The binder covered a patch of loops and strands on an MmcQ/YjbR family DNA-binding protein from Budviciaceae. This surface offered aromatic and aliphatic side chains along with several charged ones. The binder was a nanobody of 115 residues, numbered here sequentially rather than by an antibody scheme.

Target sequence: MDKQDCIKYCLTQVGSVHDYQPLWEADRVKVGGKIFAILSDLNGRPCISLKCSPALAERLRDEYQDIIPGYHLNKALWNTLFLDGTLEGTLIKNMIDISYQEVRALLPAYVKKSLAAGESSKAIQ

Starting binder: QLQLVESGGGLVQAGGSMRLSCAASRNTILSVAGWHRQAPGKQRELVAKIFDDKESYADSVKGRFTISRDNTKNTVYLQMNSLKVEDTAVYYCAAFDLRTLDDYWGQGTQVTVSS

All structures and changes in binding described here were computed, and none was measured in the lab.

At the start, the binder's CDR1 touched target Leu23, its CDR2 reached from target Pro22 and Glu25 to Tyr71 and His72, and its CDR3 lay over target Trp24 and Ile35. Each step changed the template, meaning the best design so far.

## Step 1: G34M+L98T+L101Q

Following G34M+L98T+L101Q, the binder was predicted to bind far less tightly. In CDR3, Leu98 had rested against target Trp24 and His72, and Leu101 against target Ile35 and Trp78, while Gly34 in CDR1 had only grazed target Leu23. The variant could not be placed reliably. Making both leucines polar probably cost hydrophobic packing, although the added bulk of methionine may also have mattered.

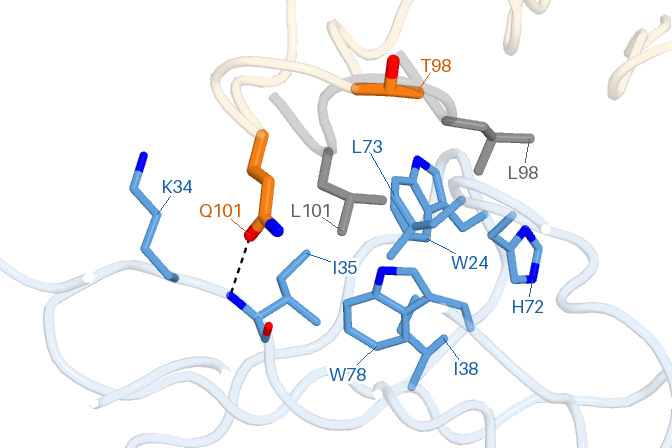
L101Q and L98T near target Trp24, Ile35, His72 and Trp78, with old side chains gray, new ones orange and target residues blue. Throughout, dashed lines are the polar contacts of just the one model drawn; a bond that most other predictions lack is treated as absent in the text.

## Step 2: V32T+A33V+D52E

Checked in silico, V32T+A33V+D52E looked like a large downgrade. Binder Val32 had packed against target Leu23, which binder Ala33 only brushed, and binder Asp52 had hydrogen-bonded to target Tyr71 and His72. No trustworthy pose emerged, so the loss could not be traced to any one change.

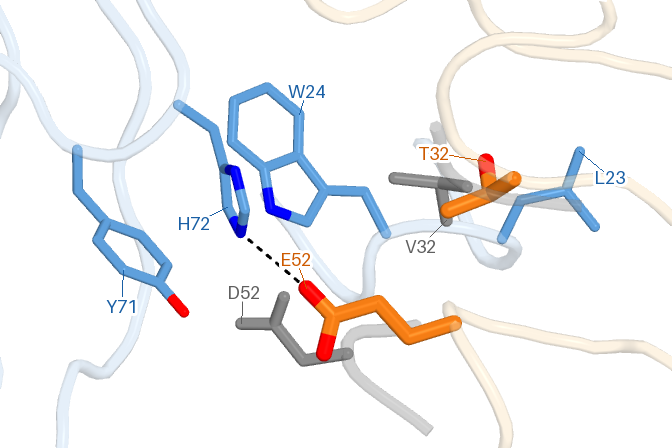
D52E and V32T with target Leu23, Trp24, Tyr71 and His72.

## Step 3: K49P+L98R

The K49P+L98R variant's predicted affinity was lower than the template's. Lys49 in CDR2 had formed a salt bridge with target Glu25 and a hydrogen bond to the backbone of target Pro22. Proline, with neither charge nor donor, kept only the packing on target Leu23. Binder Arg98 still met target Trp24 and His72 and added a hydrogen bond to the latter, apparently too little compensation.

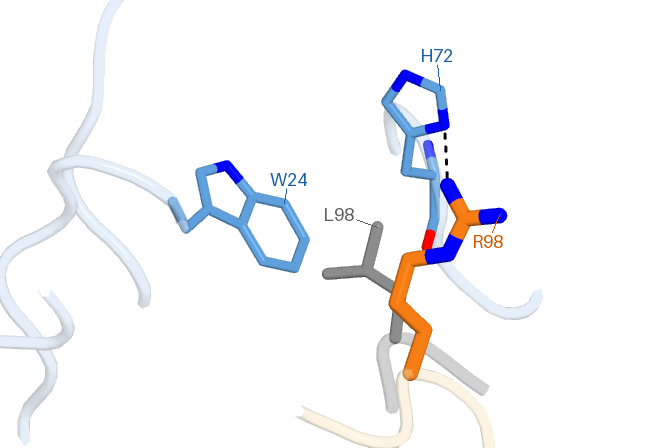
L98R beside target Trp24 and His72.

## Step 4: R99Q

The sequence containing R99Q bound more tightly in the prediction and became the template. Neither arginine nor glutamine at this CDR3 position held a lasting contact with the target at this stage, so the contacts did not explain the gain.

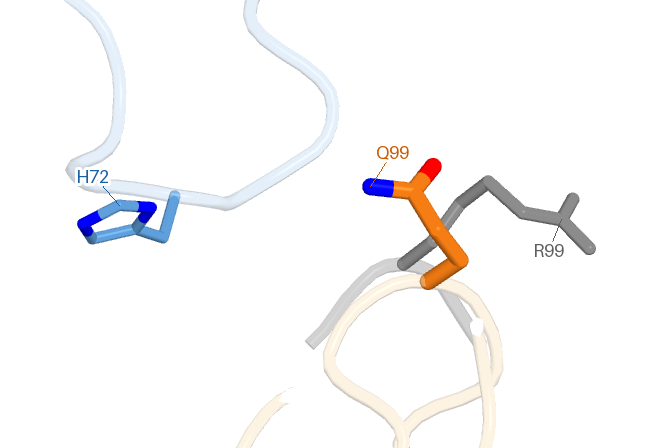
R99Q with target His72.

## Step 5: A33V+D52E+S56G

Following A33V+D52E+S56G, the binder was expected to bind far more tightly, and all three changes were carried forward. Binder Glu52 gave up aspartate's hydrogen bonds and merely brushed target His72. Binder Val33 stayed at the fringe of target Leu23, and position 56 in CDR2 remained out of steady contact.

The gains appeared elsewhere: framework His36 and Leu46 packed against target Leu23 and Pro22, respectively, and binder Lys49 bonded to the Leu23 backbone. This suggested an indirect improvement in fit. Because A33V and D52E had also featured in step 2, V32T became the likelier culprit there, though it was never tested alone.

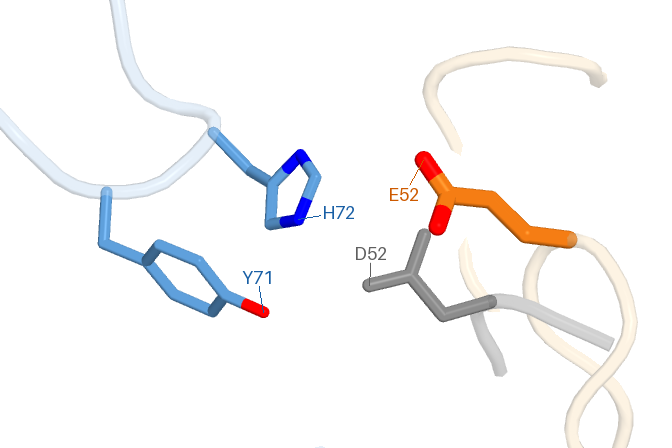
D52E with target Tyr71 and His72.

## Step 6: L98R

Assessed by computation, L98R looked like a severe downgrade. Binder Leu98 had nestled among target Trp24, His72 and Leu73. Arginine hydrogen-bonded to His72 but lost Leu73, and binder Lys49 lost its bond to the backbone of target Leu23. A long, charged side chain seemed poorly suited to this largely hydrophobic spot, even with a polar partner available.

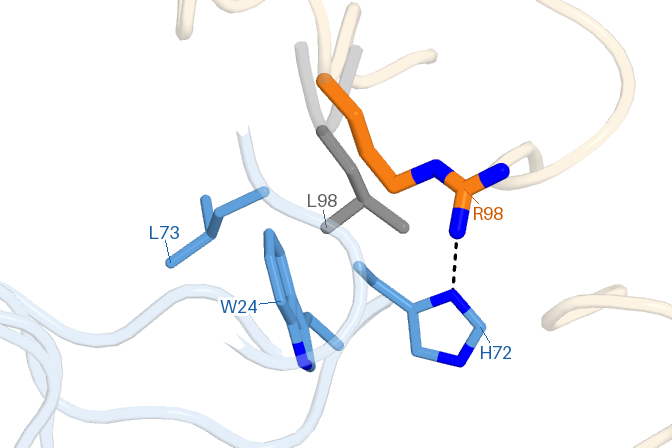
L98R among target Trp24, His72 and Leu73.

## Step 7: V33D+K49H+L98H

The V33D+K49H+L98H variant's modelled affinity was far below the template's, and its pose was uncertain. Histidine, shorter than lysine and mostly neutral, was unlikely to reproduce binder Lys49's salt bridge to target Glu25 and bonds to the target backbone. The other changes put a charge near target Leu23 and a polar ring where leucine had met target Trp24. Any of these could have contributed.

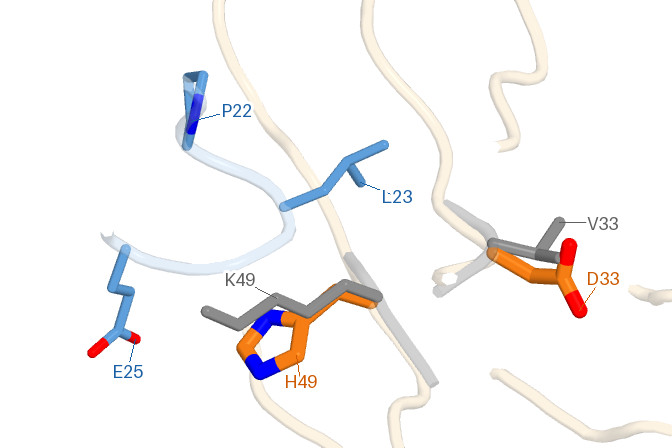
K49H and V33D, laid onto the template's pose, with target Pro22, Leu23 and Glu25.

## Step 8: F51I+L98E

The sequence containing F51I+L98E was computed to bind far more loosely. Phe51 in CDR2 and Leu98 in CDR3 had both leaned on target Trp24 and His72. Neither replacement reached Trp24, and the binder shifted toward target Tyr71 and His72, losing contacts with target Pro22 and Leu23. The original pair had probably held the pose in register.

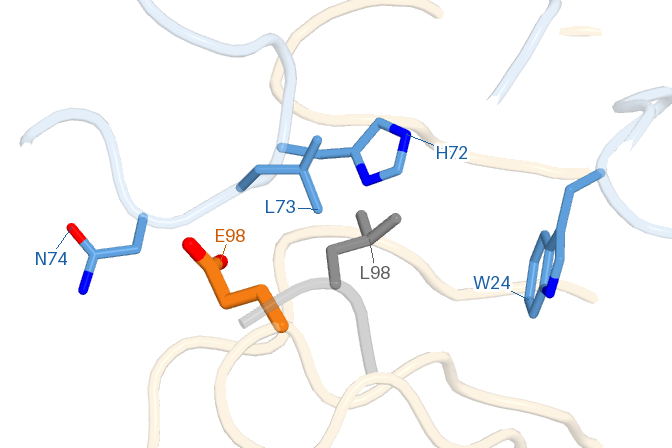
L98E with target Trp24, His72, Leu73 and Asn74.

## Step 9: A95Y

With A95Y, the binder was predicted to hold the target less tightly. Like alanine, tyrosine at this CDR3 position scarcely touched target Leu23, but the bond from binder Lys49 to that residue's backbone disappeared. The large ring may have disturbed its surroundings without adding useful packing.

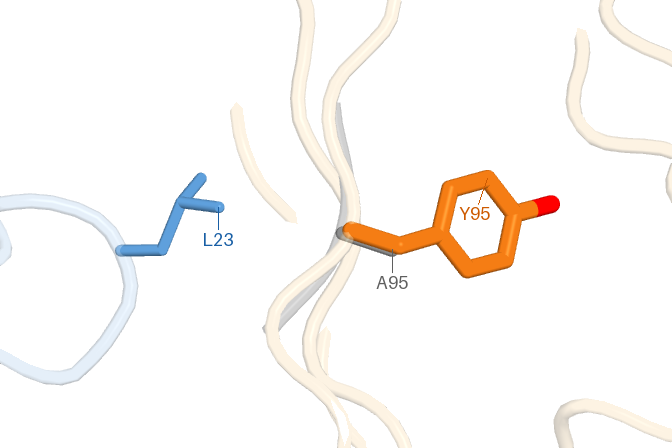
A95Y near target Leu23.

## Step 10: L30H+A95L

Checked in silico, L30H+A95L looked like an upgrade, and it became the template. Position 30 in CDR1 had no stable target contact before or after, and binder Leu95 skimmed target Leu23 as alanine had. The contacts offered no explanation, and neither change could be credited alone.

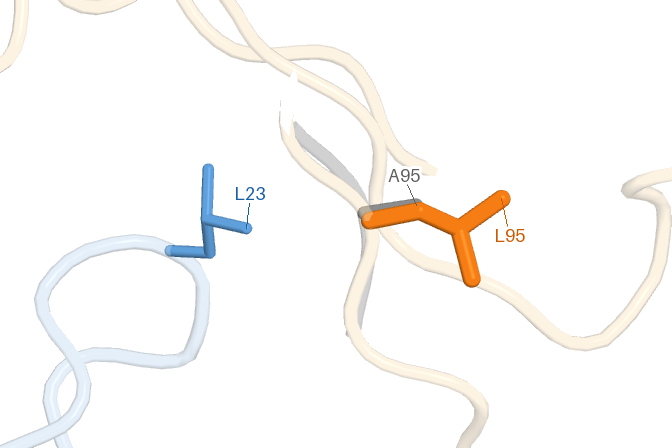
A95L near target Leu23.

## Step 11: L98F+Q99R

The L98F+Q99R variant's computed affinity was much lower than the template's. Binder Phe98 retained target Trp24 and His72 but not Leu73, perhaps because a flat ring fitted less well than a branched chain. By now, binder Gln99 had a hydrogen bond to the backbone of target His72, and the return to arginine removed it.

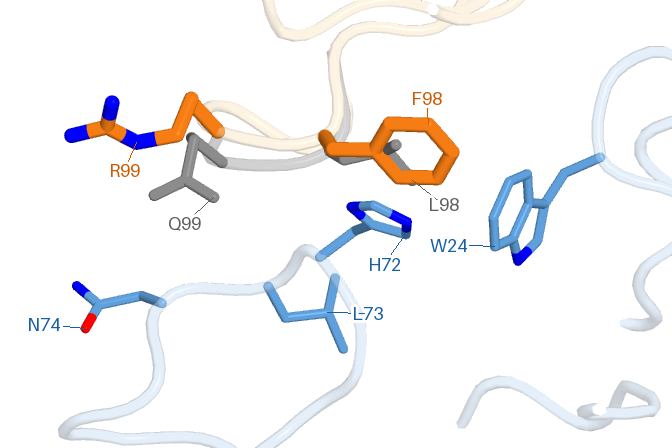
L98F and Q99R with target Trp24, His72, Leu73 and Asn74.

## Step 12: E52S+L98V+D102R

The sequence containing E52S+L98V+D102R bound far more loosely in the prediction. Asp102 in CDR3 had formed a salt bridge with target Lys34, and arginine placed a presumably repulsive positive charge there. The shorter binder Val98 no longer reached target Leu73, and binder Ser52 lost a faint contact with target His72.

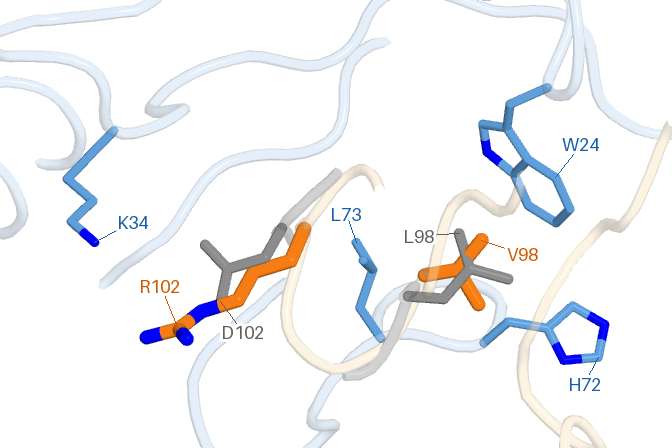
L98V and D102R with target Trp24, Lys34, His72 and Leu73.

## Step 13: F51H+L98M+D102W

Following F51H+L98M+D102W, binding was expected to be far weaker. Binder Met98 kept leucine's partners and added target Ile38, although binder Leu101 lost that same residue. Binder His51 no longer packed against target His72, and binder Trp102 could not form the salt bridge with target Lys34. These losses plausibly outweighed anything methionine offered.

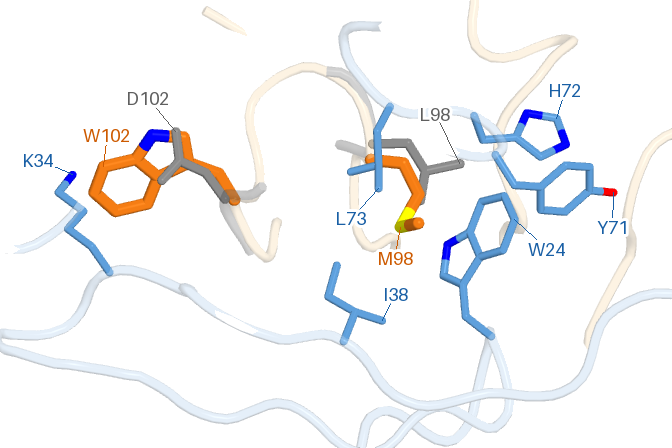
L98M and D102W with target Trp24, Lys34, Ile38, His72 and Leu73.

## Step 14: F51N

Evaluated in silico, F51N looked like a major downgrade. Binder Phe51 had lain against target Trp24 and His72, whereas the small, polar asparagine hardly reached Trp24. Binder Leu98 also slipped off target Leu73. As a lone change, this was direct evidence for the phenyl ring's importance, probably through packing against the target's own rings.

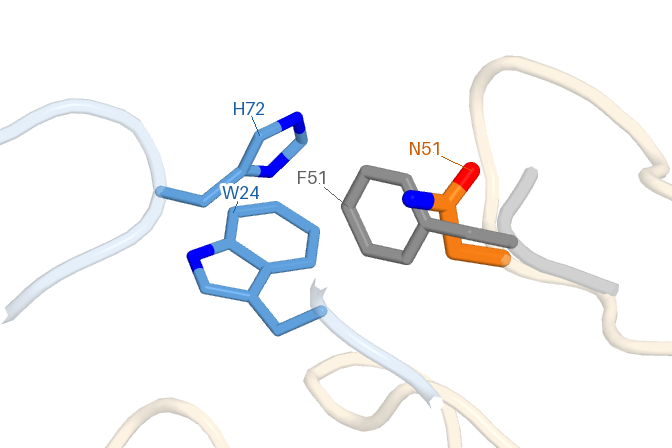
F51N beside target Trp24 and His72.

## Step 15: A94G+F96Y

The A94G+F96Y variant's predicted affinity fell below the template's. In CDR3, Tyr96 kept target Gln21 and Trp24 but traded target Ile35 for Leu23 and Arg28, while binder position 94 remained marginal. Binder Leu98 lost target Leu73, and binder Gln99 its bond to target His72. Either the added hydroxyl or the flexible glycine could have repositioned the loop.

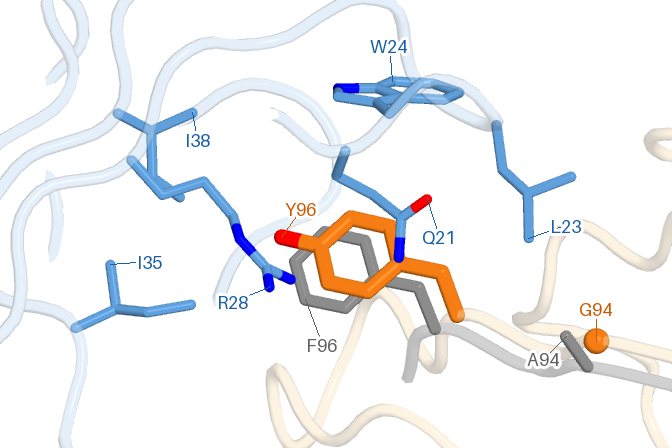
F96Y and A94G with target Gln21, Leu23, Trp24, Arg28 and Ile35.

## Step 16: F51Q+F96H+Q99V

The sequence containing F51Q+F96H+Q99V was modelled as binding much more loosely, with no dependable pose. Both binder phenylalanines on target Trp24 became polar residues, and valine lacked the amide suited to bonding with the backbone of target His72. The separate costs could not be resolved.

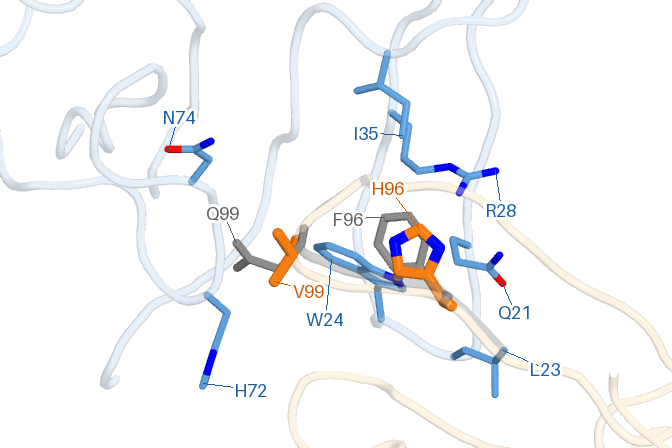
F96H and Q99V with target Gln21, Trp24, Ile35 and His72.

## Step 17: F51L+K54L+D102G

After F51L+K54L+D102G, the binder was predicted to bind far less tightly. Binder Leu51 still contacted target Trp24 and His72, and position 54 in CDR2 had no regular partner either way. Binder Gly102 lost the salt bridge to target Lys34. That was the most visible cause, but leucine may also have been a poor substitute for an aromatic ring.

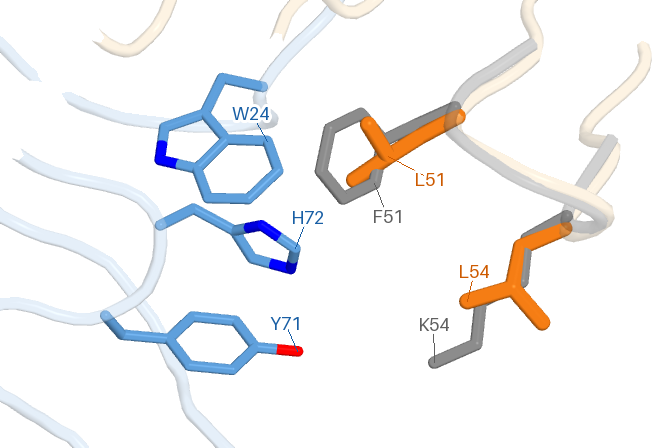
F51L and K54L with target Trp24, Tyr71 and His72.

## What the target wanted

The best design was the template from step 10. It carried L30H+A33V+D52E+S56G+A95L+R99Q and was predicted to bind far more tightly than the starting binder, with a confidently modelled interface.

Final binder: QLQLVESGGGLVQAGGSMRLSCAASRNTIHSVVGWHRQAPGKQRELVAKIFEDKEGYADSVKGRFTISRDNTKNTVYLQMNSLKVEDTAVYYCALFDLQTLDDYWGQGTQVTVSS

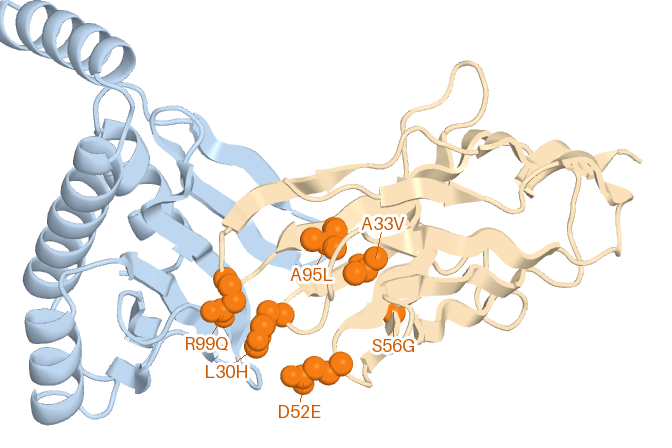
The final complex, with the target pale blue, the binder pale orange and side chains that differ from the start as orange spheres.

The predictions favored a hydrophobic cluster around target Trp24, built from binder Phe51, Phe96 and Leu98. Single changes supported phenylalanine at 51 and leucine at 98, while the case for Phe96 rested on combined changes. Aliphatic side chains extended the cluster, with binder Val32 on target Leu23 and Trp24, and binder Leu101 on target Ile35, Ile38 and Trp78.

Around this core, the favored design matched charges: binder Lys49 with target Glu25, binder Asp102 with target Lys34, and binder Asp103, which was never varied, with target Arg28. Glutamine was preferred to arginine at binder position 99.

Every variant that replaced Phe51 or Leu98, or removed a salt bridge, was predicted to bind more weakly, even when it gained new contacts. The predictions therefore favored preserving the core and its charge pairs, keeping polar replacements out of the cluster, and seeking gains at the edges of the interface.